The target was a bacterial AMP-binding enzyme C-terminal domain-containing protein.

Target sequence: MLTDGWFHTGDIGYLDEDGFLFLVDRAKDMVLRSGENVYCAEVEAAIYEHPAVAEAAVFAVPDERHGEVVGVAVVLLPDAELTAADLQAHTRTLIAGFKVPEHVWFRDESLPRNANGKFVKRQLREDLVGTPTAV

Starting nanobody, numbered sequentially along the chain: QVQLVESGGGLVQAGDSLRLSCAASGRTSFLNLYGWFRQAPGKERERVASIFTGGGYIDYADSVKGRFTISRDNAKRTLYLQMNTLKPEDTAVYYCAAKRLGGPTYWGQGTQVTVSS

Every structure and every effect on binding described here was predicted by computation, not measured.

The first candidate changed F to Y at position 52 and T to F at position 105, and it ranked far lower than the starting design. The binder's F52 had rested against target F22 and Y48, and its T105 had hydrogen-bonded to target D18. No reliable pose emerged, but a phenylalanine could not have made that bond.

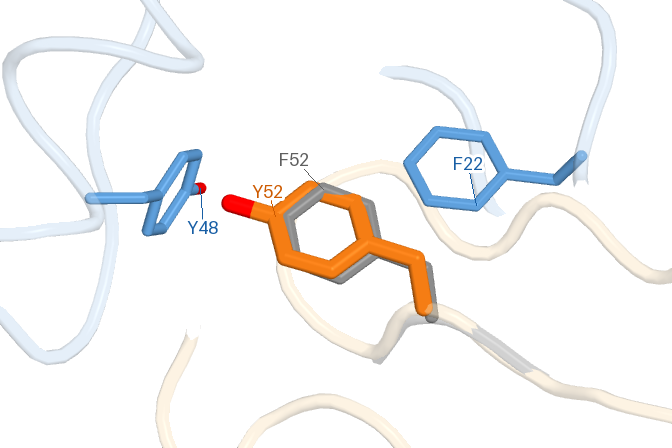
F to Y at position 52 near target F22 and Y48, overlaid on the earlier pose, with the old side chain gray, the new one orange and target residues blue. In every panel, a dashed line is a polar contact in that particular model; some don't hold up in repeat predictions, and the text doesn't count them.

Pairing F to Y at position 52 with S to A at position 50 gave a higher predicted affinity. In CDR2, A50 gave up serine's hydrogen bond to the backbone of target L21 but stayed against F20. The binder's Y52 touched target F22 and A41, and its hydroxyl bonded to E44. Tyrosine was evidently tolerable here, which cast suspicion on the earlier mutation at 105. Both mutations were carried forward.

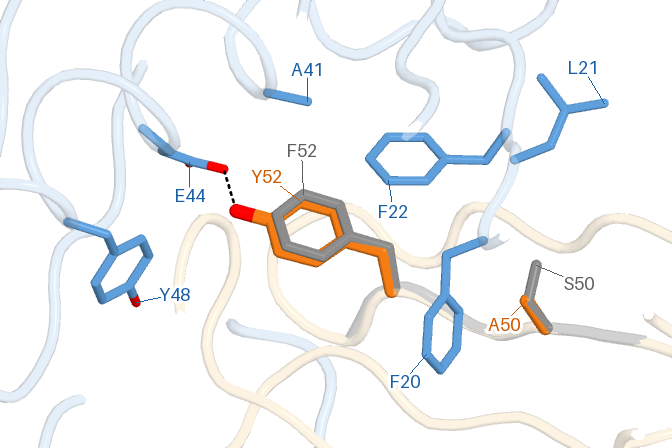
F to Y at position 52 and S to A at position 50, with target F20, L21, F22 and E44.

Next came L to A at position 33 and Y to F at position 52, which ranked lower than the best design so far. In CDR1, L33 had spanned three target rings, Y14, F20 and F22, whereas alanine reached only F20. The pose shifted, and the binder's F52 lay against target W6, F22 and Y48 without the bond to E44. Either loss might have mattered.

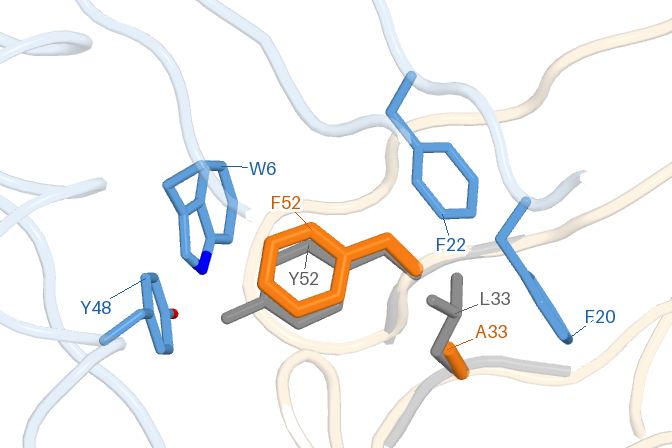
Y to F at position 52 and L to A at position 33, with target W6, F20, F22 and Y48.

With G to D at position 56, Y to F at 57 and G to L at 102, predicted affinity was far lower. The binder's Y57 had covered target F22, V24 and other residues while hydrogen-bonding to D29, and the backbone of its G102 had bonded to target Y14. Removing a hydroxyl and replacing two flexible glycines offered several possible causes, and no dependable pose distinguished them.

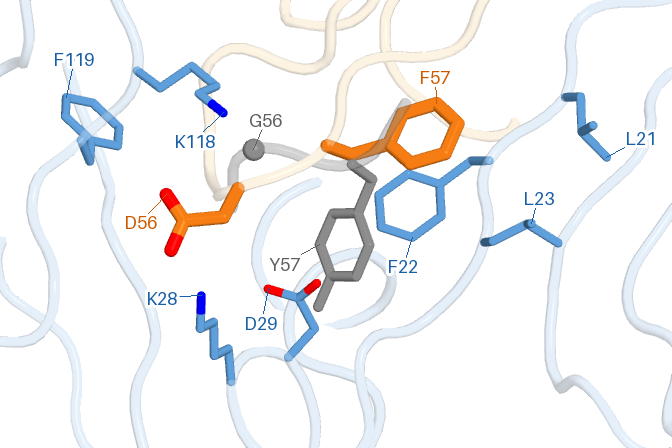
Y to F at position 57 and G to D at position 56, with target F22, D29 and K118.

A candidate with L to M at position 33 and D to N at position 59 ranked higher and became the best design so far. Methionine retained all three contacts with target Y14, F20 and F22, while asparagine kept L21 but left F22. Elsewhere, the binder's R47 and G54 gained hydrogen bonds to the backbones of target G19 and F119, although T53 and Y57 lost backbone bonds. A flexible chain among the rings, or one less charge beside hydrophobic residues, may have helped.

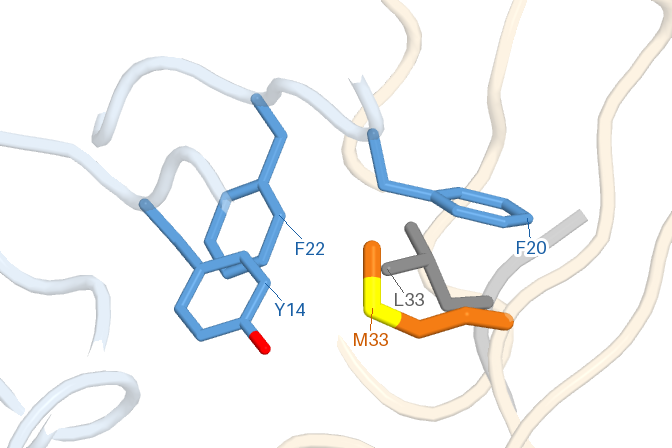
L to M at position 33, with target Y14, F20 and F22.

Changing L to P at position 101 and T to P at position 105 sent predicted affinity far lower, leaving no trustworthy pose. In CDR3, L101 had nestled against target Y14, F22, A45 and Y48, and T105 had bonded to D18. Prolines may have distorted the loop as well as removing those interactions.

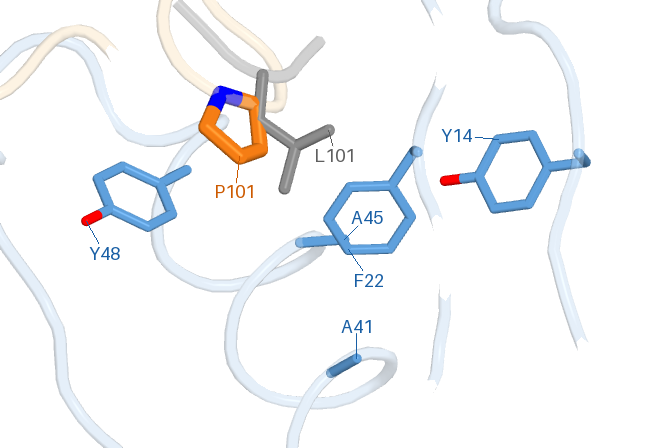
L to P at position 101, with target Y14, F22, A45 and Y48.

The combination of A to M at position 50 and Y to I at position 52 ranked far lower, and its placement was uncertain. The binder's small A50 had sat directly against target F20, perhaps leaving no room for methionine. Isoleucine also lacked the flat ring that had met target F22 and Y48.

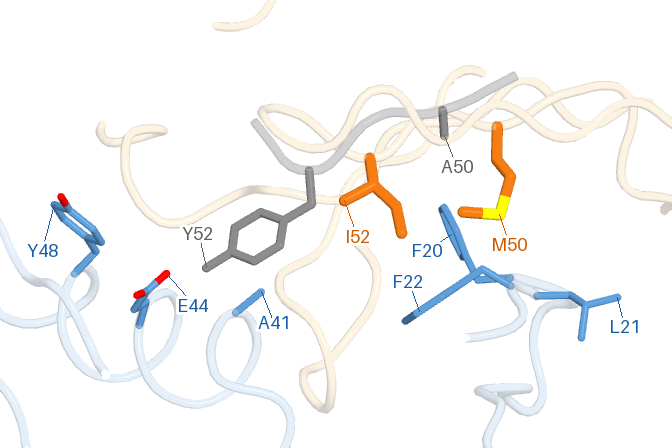
Y to I at position 52 and A to M at position 50, with target F20, F22, E44 and Y48.

For G to V at position 54 with R to Q at position 100, predicted affinity was far lower. Valine touched target E44, Y48 and F119 but lost glycine's backbone bond to F119. Glutamine remained against target Y48, without arginine's hydrogen bonds to the backbone of Y48, H50 and V53. The added hydrophobic contact apparently could not make up for these losses.

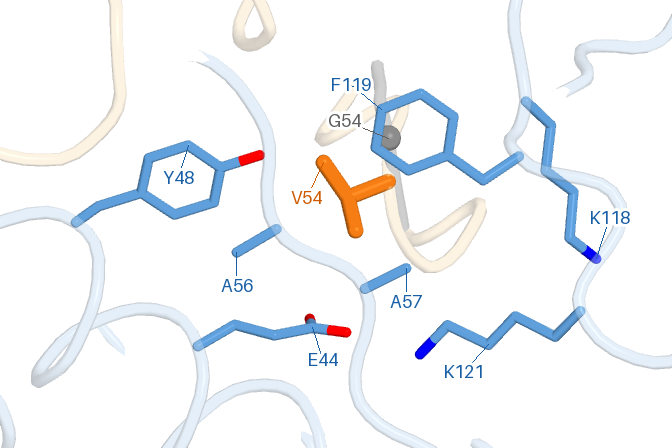
G to V at position 54, with target E44, Y48 and F119.

Another candidate carried L to Y at position 101 and T to K at position 105, and it ranked far lower. Tyrosine may have been too large for leucine's place beside target Y14 and A45. Lysine could in principle have paired with target D18, threonine's partner, but no credible pose supported that idea.

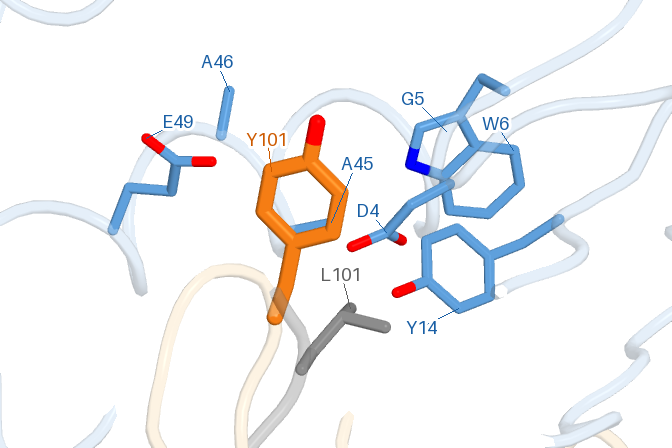
L to Y at position 101, with target W6, Y14, A45 and E49.

Predicted affinity was also far lower with Y to H at position 52 and G to R at position 54. The binder could not be placed with confidence. Histidine offered a smaller, more polar ring to target F22 and Y48, and arginine may have crowded the spot where glycine had bonded to target F119.

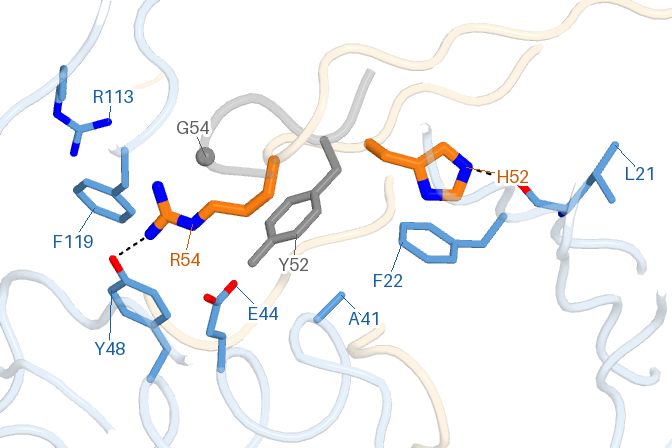
G to R at position 54 and Y to H at position 52, with target F22, Y48, R113 and F119.

Mutating Y to R at position 52 and G to M at position 55 produced a candidate that ranked far lower and had no settled pose. The binder's G55 had only grazed target K118, so it had little contact to lose. Arginine at 52 might have complemented target E44, but it put a charge where a ring had fitted among largely hydrophobic neighbours.

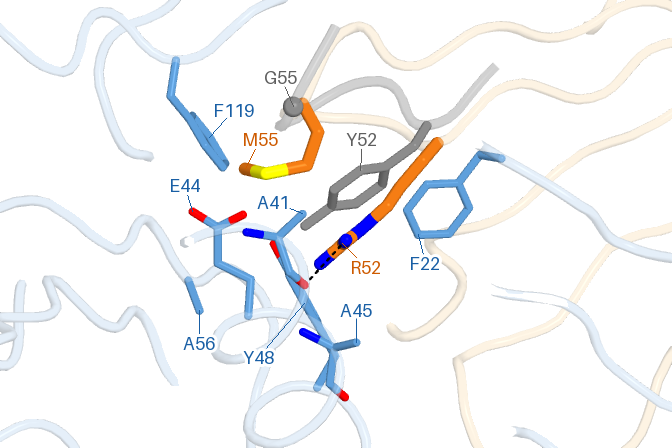
Y to R at position 52 and G to M at position 55, with target F22, E44, Y48 and F119.

With Y to D at position 57 and G to L at position 102, the design ranked far lower. The pose moved, and aspartate formed a salt bridge with target K118 in place of tyrosine's broad contact with F22 through D25 and D29. Leucine merely brushed target E42, and glycine's bond to Y14 was gone. One charge pair seemed a poor exchange for all that.

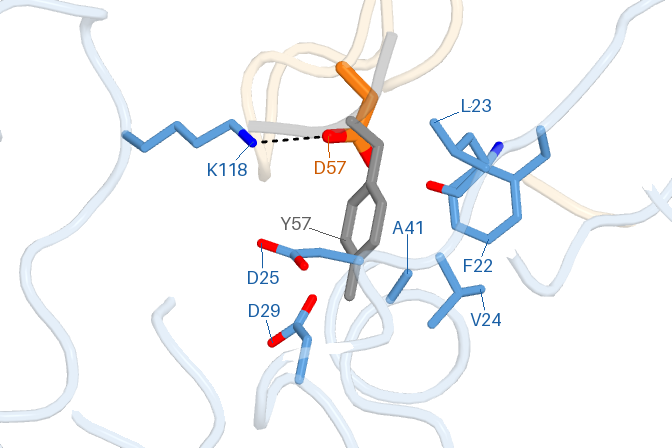
Y to D at position 57, with target F22, V24, D29 and K118.

Three mutations together, G to R at position 54, N to R at 59 and G to D at 102, gave a far lower predicted affinity and no reliable pose. Each put a charge where there had been none: the glycines had bonded through their backbones to target F119 and Y14, and asparagine had touched L21. Crowding or poorly accommodated charge could have been responsible.

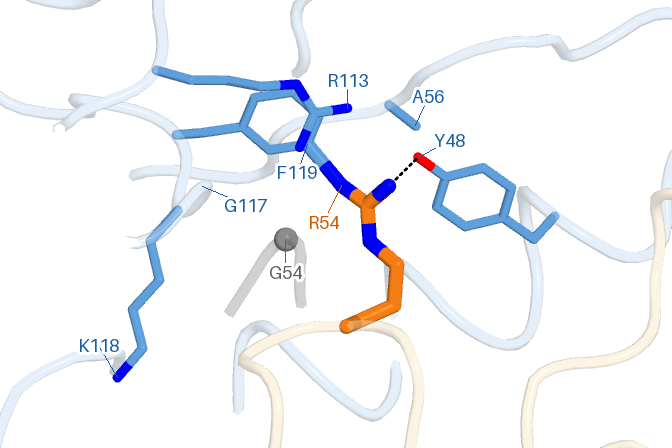
G to R at position 54, with target R113, K118 and F119.

The candidate with Y to F at position 52, T to A at 53 and R to K at 100 ranked far lower. In a shifted pose, phenylalanine still met target F22 and A41, but alanine lost threonine's backbone bond to K118. Lysine made none of arginine's bonds to the target backbone, suggesting that position 100 needed arginine's several hydrogen-bond donors as well as a positive charge.

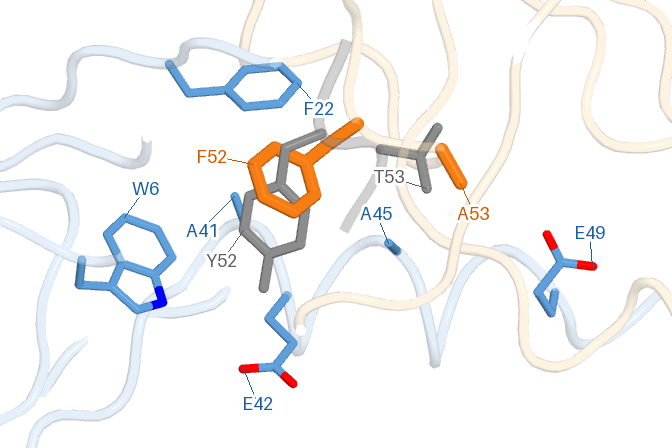
Y to F at position 52 and T to A at position 53, with target W6, F22 and A41.

Predicted affinity fell far lower with M to I at position 33 and Y to N at position 34, and the pose was unresolved. Branched isoleucine may have fitted target Y14, F20 and F22 less well than methionine. The binder's Y34 had scarcely touched the target, so any role it played was perhaps in supporting the nanobody's own fold.

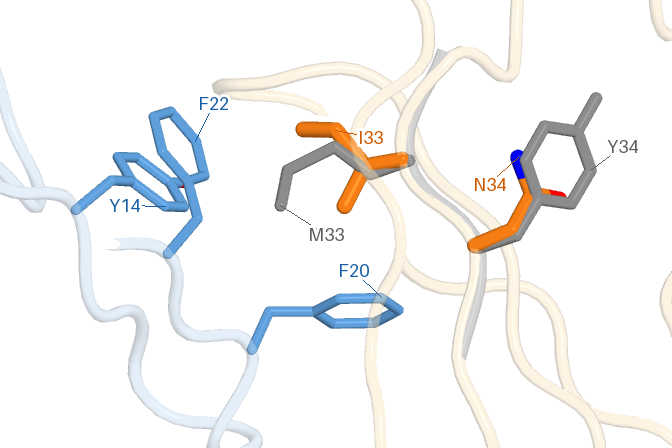
M to I at position 33 and Y to N at position 34, overlaid on the earlier pose, with target Y14, F20 and F22.

A candidate combining M to Y at position 33 with G to I at position 35 likewise ranked far lower, without a convincing pose. Both mutations added bulk near target F20, which methionine had pressed against and glycine had just skimmed. There may simply have been too little space.

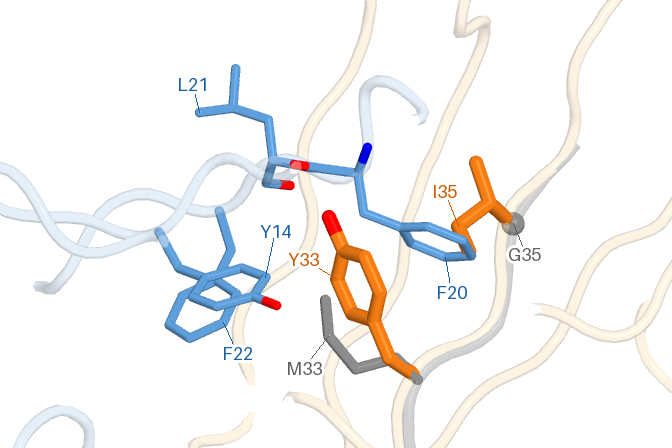
M to Y at position 33 and G to I at position 35, overlaid on the earlier pose, with target Y14, F20 and F22.

With Y to F at position 52, G to L at 55 and G to L at 103, predicted affinity was higher, and all three mutations were kept. Phenylalanine lay against target W6, F22 and Y48, so tyrosine's bond to E44 was dispensable here. L55 reached target E44, Y48 and F119, the same patch that valine at 54 had touched, but this time the binder's G54 kept its backbone bond. L103 made no lasting target contact. That left L55 as a plausible source of the gain, though it was never tested alone.

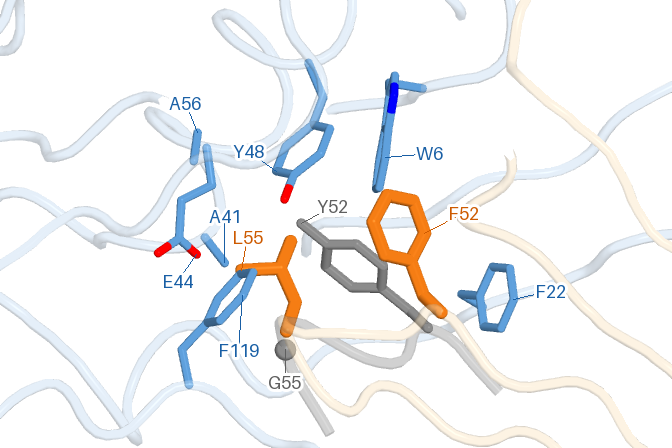
Y to F at position 52 and G to L at position 55, with target W6, F22, E44, Y48 and F119.

This was the best design overall, ranking far higher than the start, with a confidently predicted interface. It differed from the starting nanobody by M33, A50, L55, N59 and L103.

Final sequence: QVQLVESGGGLVQAGDSLRLSCAASGRTSFLNMYGWFRQAPGKERERVAAIFTGLGYINYADSVKGRFTISRDNAKRTLYLQMNTLKPEDTAVYYCAAKRLGLPTYWGQGTQVTVSS

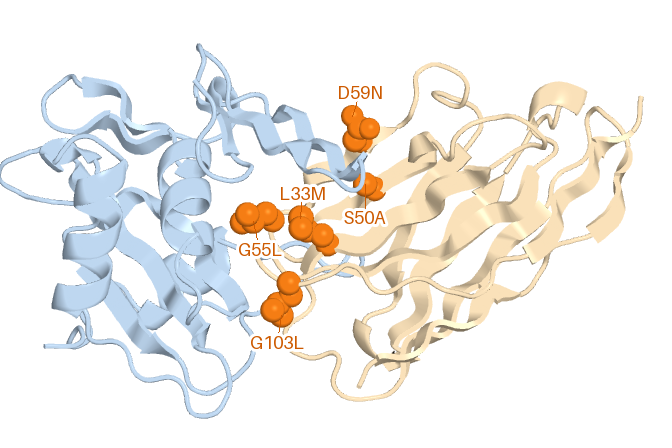
The final complex, with the target pale blue, the binder pale orange and side chains that differ from the start as orange spheres.

So what did this target want from a binder? The predictions favored hydrophobic coverage of its Y14, F20, F22 and Y48. On the binder, that meant methionine or leucine at 33, a small residue at 50, phenylalanine or tyrosine at 52, tyrosine at 57 and leucine at 101, with leucine at 55 extending toward target F119. Framework F37 and R47, along with neutral N59, covered the target's G19 to L21 stretch.

Around that core, the predictions favored specific polar anchors: the binder's R100 against the target backbone near H50 to V53, K99 paired with target D16 and D18, T105 bonded to D18, and G54 bonded to the backbone of F119. They argued against replacing the glycines at 54 and 102, adding bulk near target F20, putting prolines in CDR3, or trading aromatic contacts for charges. Since mutations always came in groups, each of these preferences remained an inference.